The target is CheY, a bacterial response regulator that relays chemotaxis signals. The site is a helical face and its neighbouring loops, where hydrophobic side chains lie among charged ones.

Target sequence: MPATQVLVVDDVRSERLLLRHALVDVEPAVEIVEADGHEGALAAYRRRPADVVFLDVVLRAATGLRTLEELLAFDPRAFVVMVSHHSTREHVLQALRLGARDFVVKPFSLQKLADILARAAHERRALTPLSP

Starting design, an 82-residue minibinder: DPRRRRVDFLIEFVRHLRSSPNPDRVIRQYRDFIRQLFRRVFRRVRIDSGRADKIRPPDFFDNGGDLGRLLRDLERLRRRLR

The binder's first two helices lie along the target helix running from Arg13 to Val26, and the second also reaches target Pro107, Phe108 and Leu110. Every structure here, and every verdict on whether binding rises, falls or holds, is computed rather than measured. Each variant is built on the best design so far and compared with it.

Is Tyr30Glu in the binder favourable or unfavourable for binding? It is predicted to be strongly unfavourable, and is dropped. Tyr30, in helix 2, rests against target Glu15, Leu18, Pro107 and Phe108, whereas the variant cannot be placed reliably on the target. Glutamate probably gives up the ring's packing while bringing a negative charge close to target Glu15.

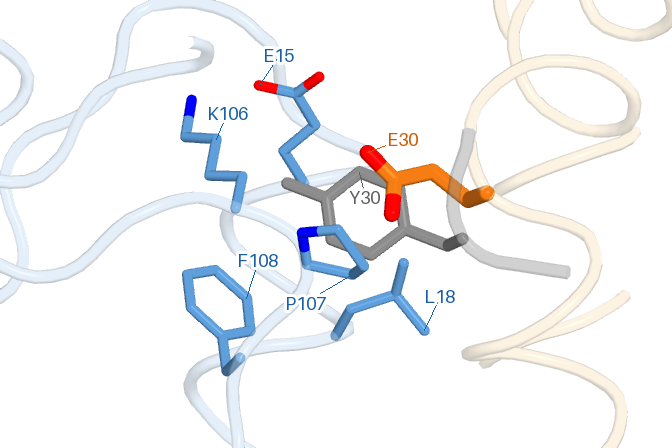
Tyr30Glu laid onto the earlier design's pose, with the old side chain gray, the new one orange, and target Glu15, Leu18, Lys106, Pro107 and Phe108 blue. Throughout, dashed lines are the polar contacts of just the one model drawn; the discussion ignores those that don't recur across predictions.

Should we worry about what Phe9Thr does to binding? No, predicted binding improves greatly, and this becomes the best design so far. In helix 1, Phe9 leans on target His21; threonine keeps that contact, hydrogen-bonds to the histidine and touches target Val24. Binder Arg5 and Arg6 gain hydrogen bonds to the target's Val30 backbone and His21 respectively, though Arg6 loses its salt bridge to target Asp25. A small polar residue may let the helix settle more snugly.

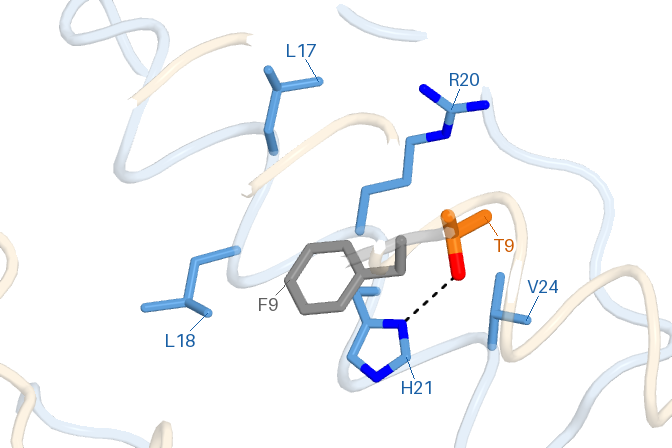
Phe9Thr with target Leu17, Leu18, Arg20, His21 and Val24.

Does Leu37Phe make the binder weaker or stronger? Much weaker, by prediction, so leucine stays. Leu37, in helix 2, fits against target His21, Asp25 and Leu110, and with phenylalanine no dependable binding arrangement emerges. The ring may be too bulky for its present surroundings.

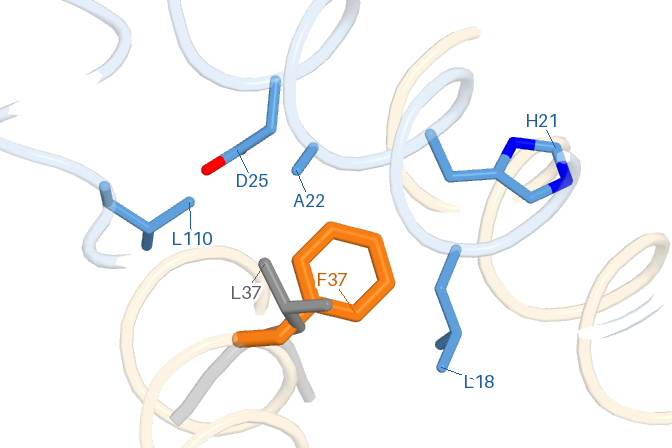
Leu37Phe with target Leu18, His21, Ala22, Asp25 and Leu110.

Is the Gln29Arg/Leu37Phe variant worse at binding than the best design so far? Yes, it is computed to be far worse, and is set aside. Gln29, in helix 2, only grazes the target, while arginine forms a salt bridge to target Glu15 and a hydrogen bond to His85. Phe37 keeps leucine's partners and adds target Ala22, but binder Phe13 loses target Leu17. These mostly added contacts do not explain the drop.

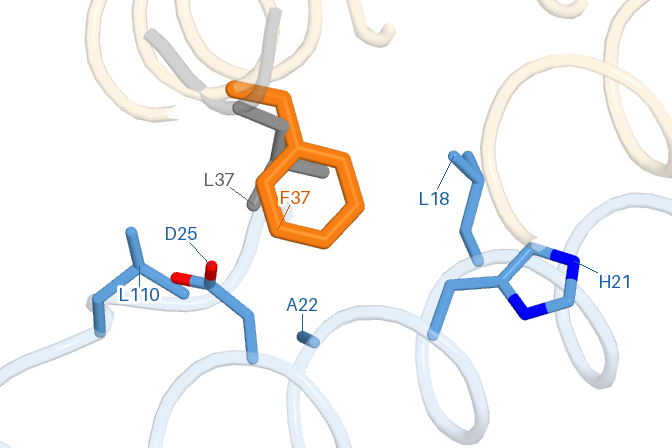
Leu37Phe beside target Leu18, His21, Ala22, Asp25 and Leu110.

After Val26Leu/Gln29Arg, does binding go down? Yes, predicted binding falls sharply, and neither substitution is kept. Leu26, in helix 2, touches target Ser14 as valine does, and Arg29 again engages target Glu15 and His85. In helix 1, however, Arg5 comes near the like-charged target Arg20, and the Arg6 backbone loses its hydrogen bond to target His21. These shifts may contribute, but neither substitution can be blamed alone.

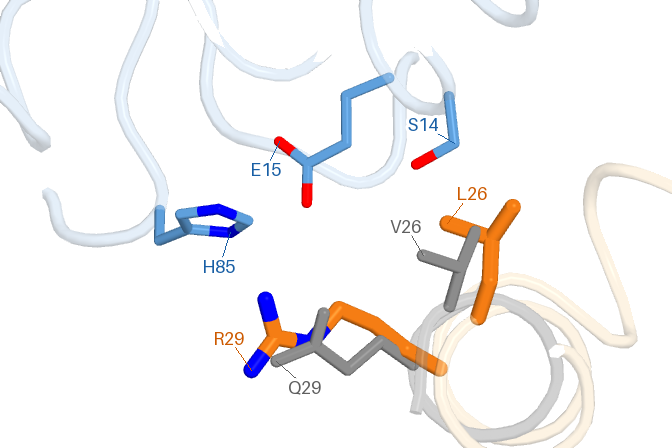
Val26Leu/Gln29Arg with target Ser14, Glu15 and His85.

Is Arg5Val favourable or unfavourable? It is modelled as very unfavourable, so arginine stays. From helix 1, Arg5 lies on target Val24 and hydrogen-bonds to the backbone of target Pro28 and Val30. Valine only brushes Val24 and Pro28, and the binder backbone loses hydrogen bonds to target His21. Reaching this loop seems to take a long hydrogen-bond donor.

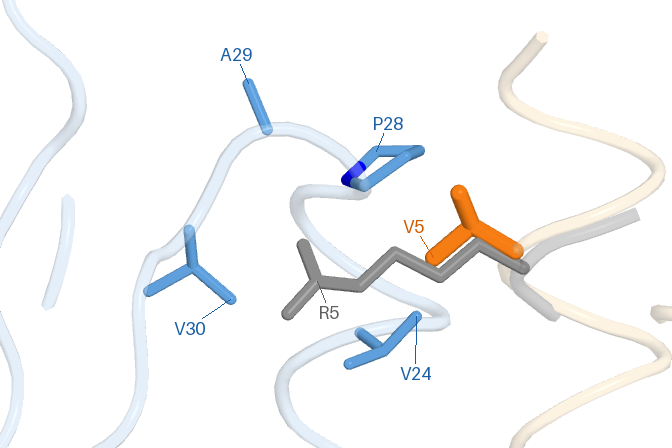
Arg5Val with target Val24, Pro28, Ala29 and Val30.

Is Gln29Arg/Arg69Ala a cause for concern? No, predicted binding is about the same, and the pair is not adopted. Arg29 turns glutamine's glancing contacts into packing and a hydrogen bond with target His85, while position 69, in helix 4, has no lasting contact either way. This suggests that the earlier losses with Gln29Arg owe more to its companion substitutions.

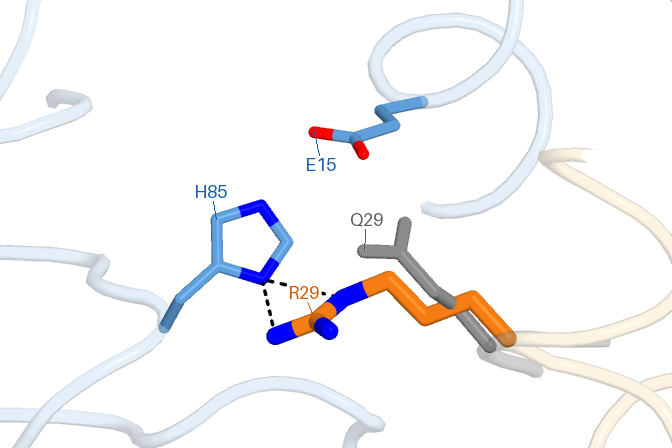
Gln29Arg with target Glu15 and His85.

Is the binder weaker or stronger with Pro2Ala/Pro23Arg? Stronger, by prediction, and both substitutions are carried forward. Ala2 touches target Pro28 just as proline does, and position 23 has no steady contact before or after. Binder Tyr30 gains packing against target Phe108, while binder Val26 eases off target Ser14. Removing prolines near the starts of helices 1 and 2 may adjust how they sit, though the two effects cannot be separated.

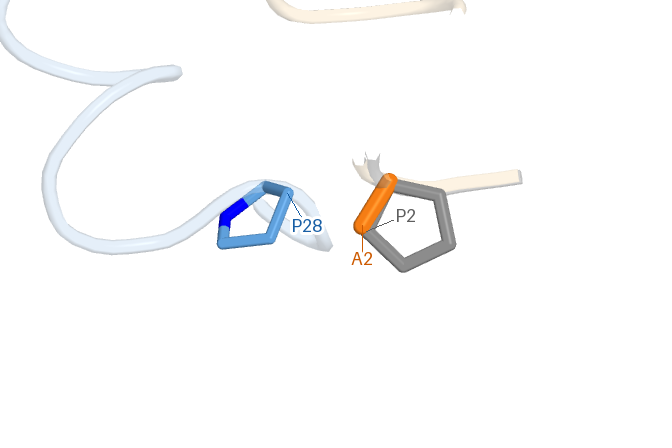
Pro2Ala with target Pro28.

On this new background, is the Leu37Phe variant worse than the best design so far? Yes, it is predicted to bind worse, and is dropped. The ring keeps target His21 but trades Asp25 and Leu110 for Leu18. Binder Ala2 and Arg5 lose their contacts with target Pro28, as though fitting the ring displaces the start of helix 1.

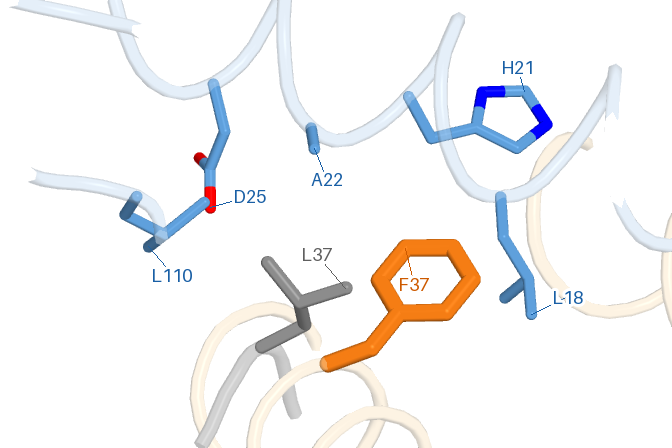
Leu37Phe among target Leu18, His21, Ala22, Asp25 and Leu110.

Is Phe33Leu/Leu37Phe favourable or unfavourable? Neither; it looks neutral in the prediction and is not kept. Phe33, in helix 2, contacts target Leu18, Ala22, Phe108 and Leu110, and leucine retains only the last two. Phe37, a turn away, leaves target Asp25 and Leu110 and takes over Leu18 and Ala22. Since Leu37Phe alone does worse, shrinking residue 33 plausibly makes room for the ring.

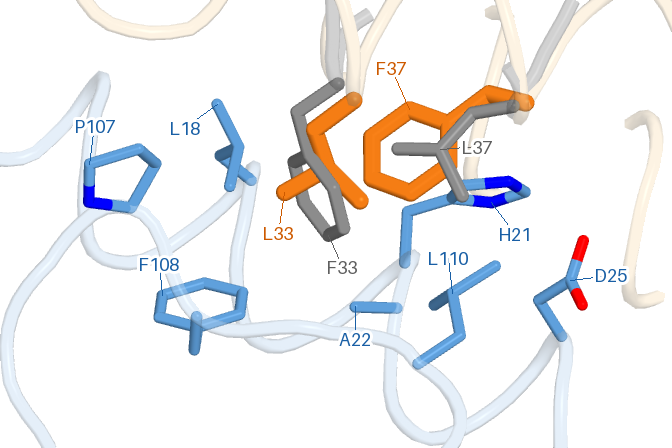
Phe33Leu/Leu37Phe with target residues including Leu18, His21, Ala22, Phe108 and Leu110.

Should we worry about binding with Val26Leu/Leu37Phe? Yes, it is expected to worsen greatly, and the variant is discarded. Beforehand, Val26 skims target Ser14 and Glu15, and Leu37 meets target His21, Asp25 and Leu110. Afterwards there is no trustworthy pose to inspect. Crowding beside binder Phe33 may recur, and Leu26 may add a cost of its own.

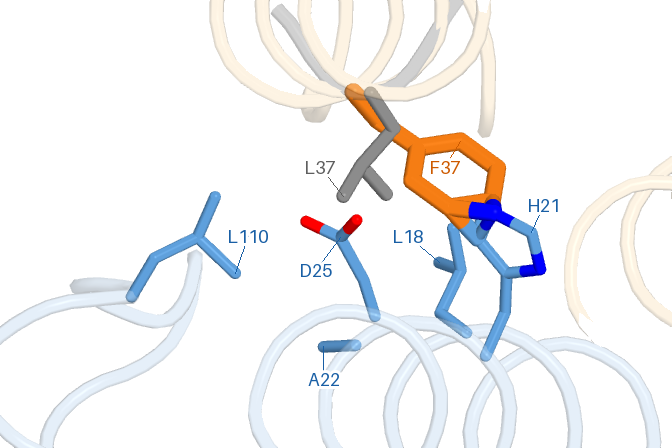
Leu37Phe near target Leu18, His21, Ala22, Asp25 and Leu110.

Does Phe13Ile give a weaker or a stronger binder? A far weaker one is predicted, so phenylalanine stays. In helix 1, the ring covers target Ser14, Leu17 and Leu18, whereas isoleucine meets Leu18 and His21. Binder Ala2 and Arg5 also let go of target Pro28, suggesting that the broad ring helps position the whole helix.

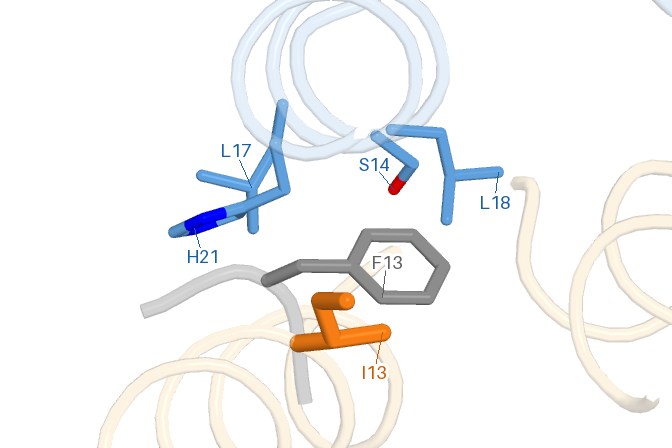
Phe13Ile with target Ser14, Leu17, Leu18 and His21.

Is the Arg6Lys variant worse than the best design so far? No, it is computed to be about equivalent, and arginine is retained. Lysine preserves this helix 1 position's hydrogen bonds to target His21 and the Asp25 backbone, and still rests on Asp25 and Pro28. Contact with target Val24 goes, as does binder Arg44's salt bridge to Asp25, but either long, positive side chain appears to serve.

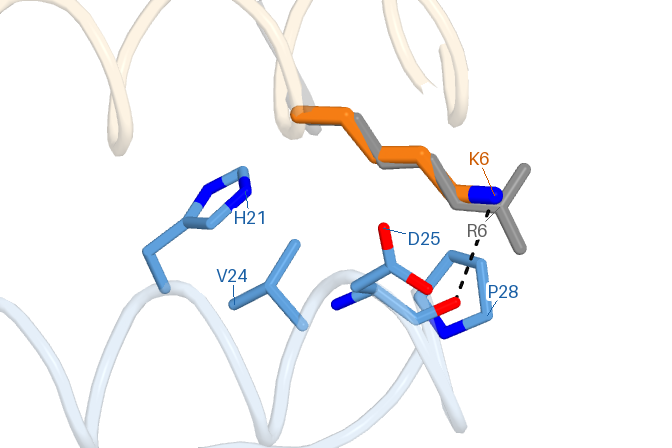
Arg6Lys with target His21, Val24, Asp25 and Pro28.

After Arg25Lys/Phe33Val, does binding go down? No, predicted binding stays roughly level, and the pair is not adopted. In helix 2, Lys25 loses arginine's salt bridge to target Glu15, and Val33 keeps target Phe108 and Leu110 but not Leu18 or Ala22. New contacts may compensate: binder Leu37 reaches Ala22, and binder Asn22 hydrogen-bonds to target Ser14.

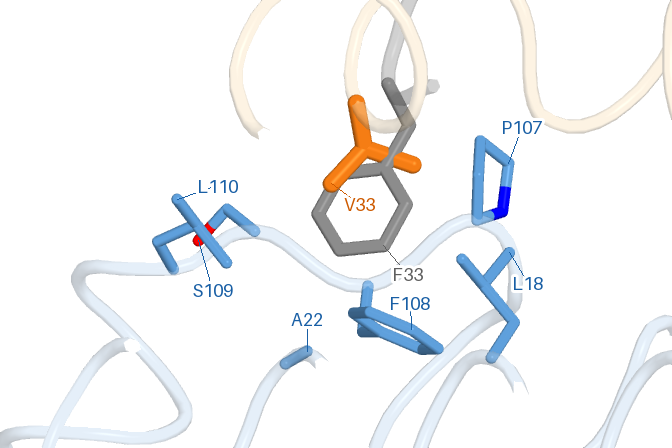
Phe33Val with target residues including Leu18, Ala22, Phe108 and Leu110.

Is Ala2Ser/Val26Asn favourable or unfavourable? It is predicted to be unfavourable, and is dropped. Ser2 still touches target Pro28, and Asn26 replaces valine's faint contacts with a hydrogen bond to target Ser14. However, binder Arg6 loses packing against target Val24 and Asp25, and binder Arg25 loses its salt bridge to target Glu15. Those losses may outweigh the new bond, though neither substitution is tested alone.

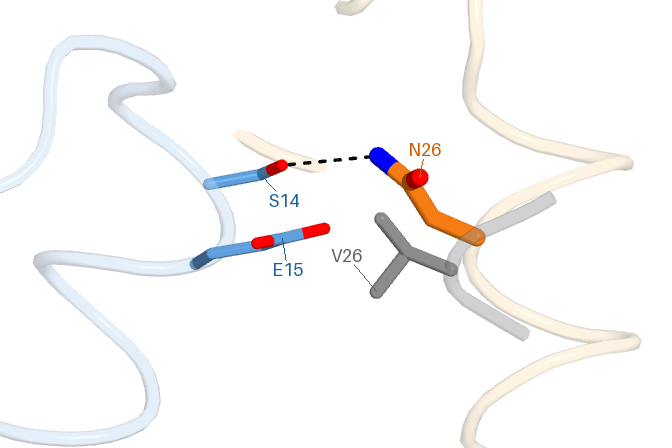
Val26Asn with target Ser14 and Glu15.

Is Val45Asn/Arg56Val a cause for concern? No, it is predicted to enhance binding, and both substitutions are kept. Neither position 45, in helix 2, nor position 56, in a loop, steadily contacts the target before or after. Binder Asn22 gains contact with target Val12, but that hardly explains the improvement; an effect on the binder's own fold is possible.

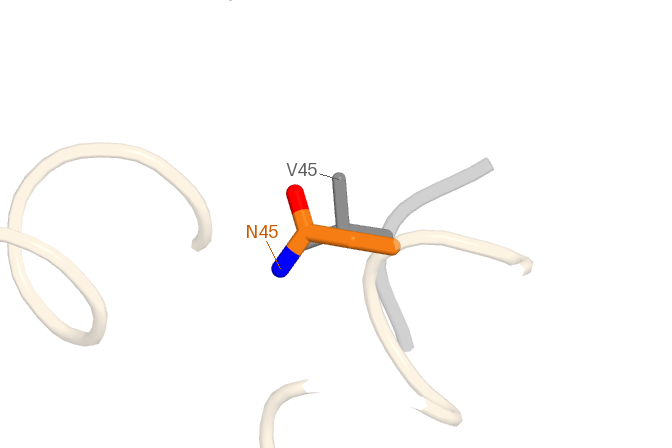
Val45Asn, with no target residue close enough to be drawn.

This last variant is the best overall, and is predicted to bind far better than the starting design. It carries Pro2Ala/Phe9Thr/Pro23Arg/Val45Asn/Arg56Val.

Final sequence: DARRRRVDTLIEFVRHLRSSPNRDRVIRQYRDFIRQLFRRVFRRNRIDSGRADKIVPPDFFDNGGDLGRLLRDLERLRRRLR

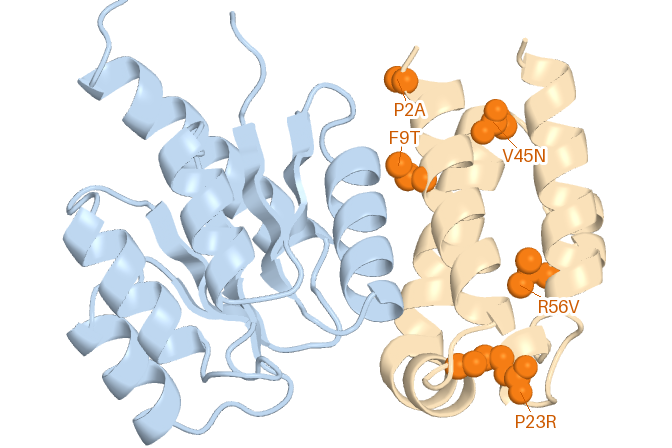
The whole final complex, with the target pale blue, the binder pale orange and the side chains that differ from the start as orange spheres.

Against this target, the predictions favour two helices that combine close hydrophobic packing with polar anchors. In helix 1, they favour a long hydrogen-bond donor at position 5 for the target's Pro28 to Val30 loop, arginine or lysine at 6, a small polar threonine at 9 against target His21, and an aromatic ring at 13 over target Leu17 and Leu18.

In helix 2, they favour tyrosine at 30, spanning target Glu15, Leu18, Pro107 and Phe108, and leucine at 37 against target His21 and Leu110. Position 33 suits a hydrophobic residue, with smaller ones tolerated in the pairs tried. Around this core, binder Glu12, Arg25 and Arg40 form modelled salt bridges with target Arg20, Glu15 and Asp25 respectively.

The predictions disfavour glutamate at 30, valine at 5, isoleucine at 13, and phenylalanine at 37 while 33 remains phenylalanine. Every variant replacing binder Val26 also fares worse, though always alongside another substitution. Extra contacts alone do not ensure better predicted binding, and positions away from the interface are worth exploring too.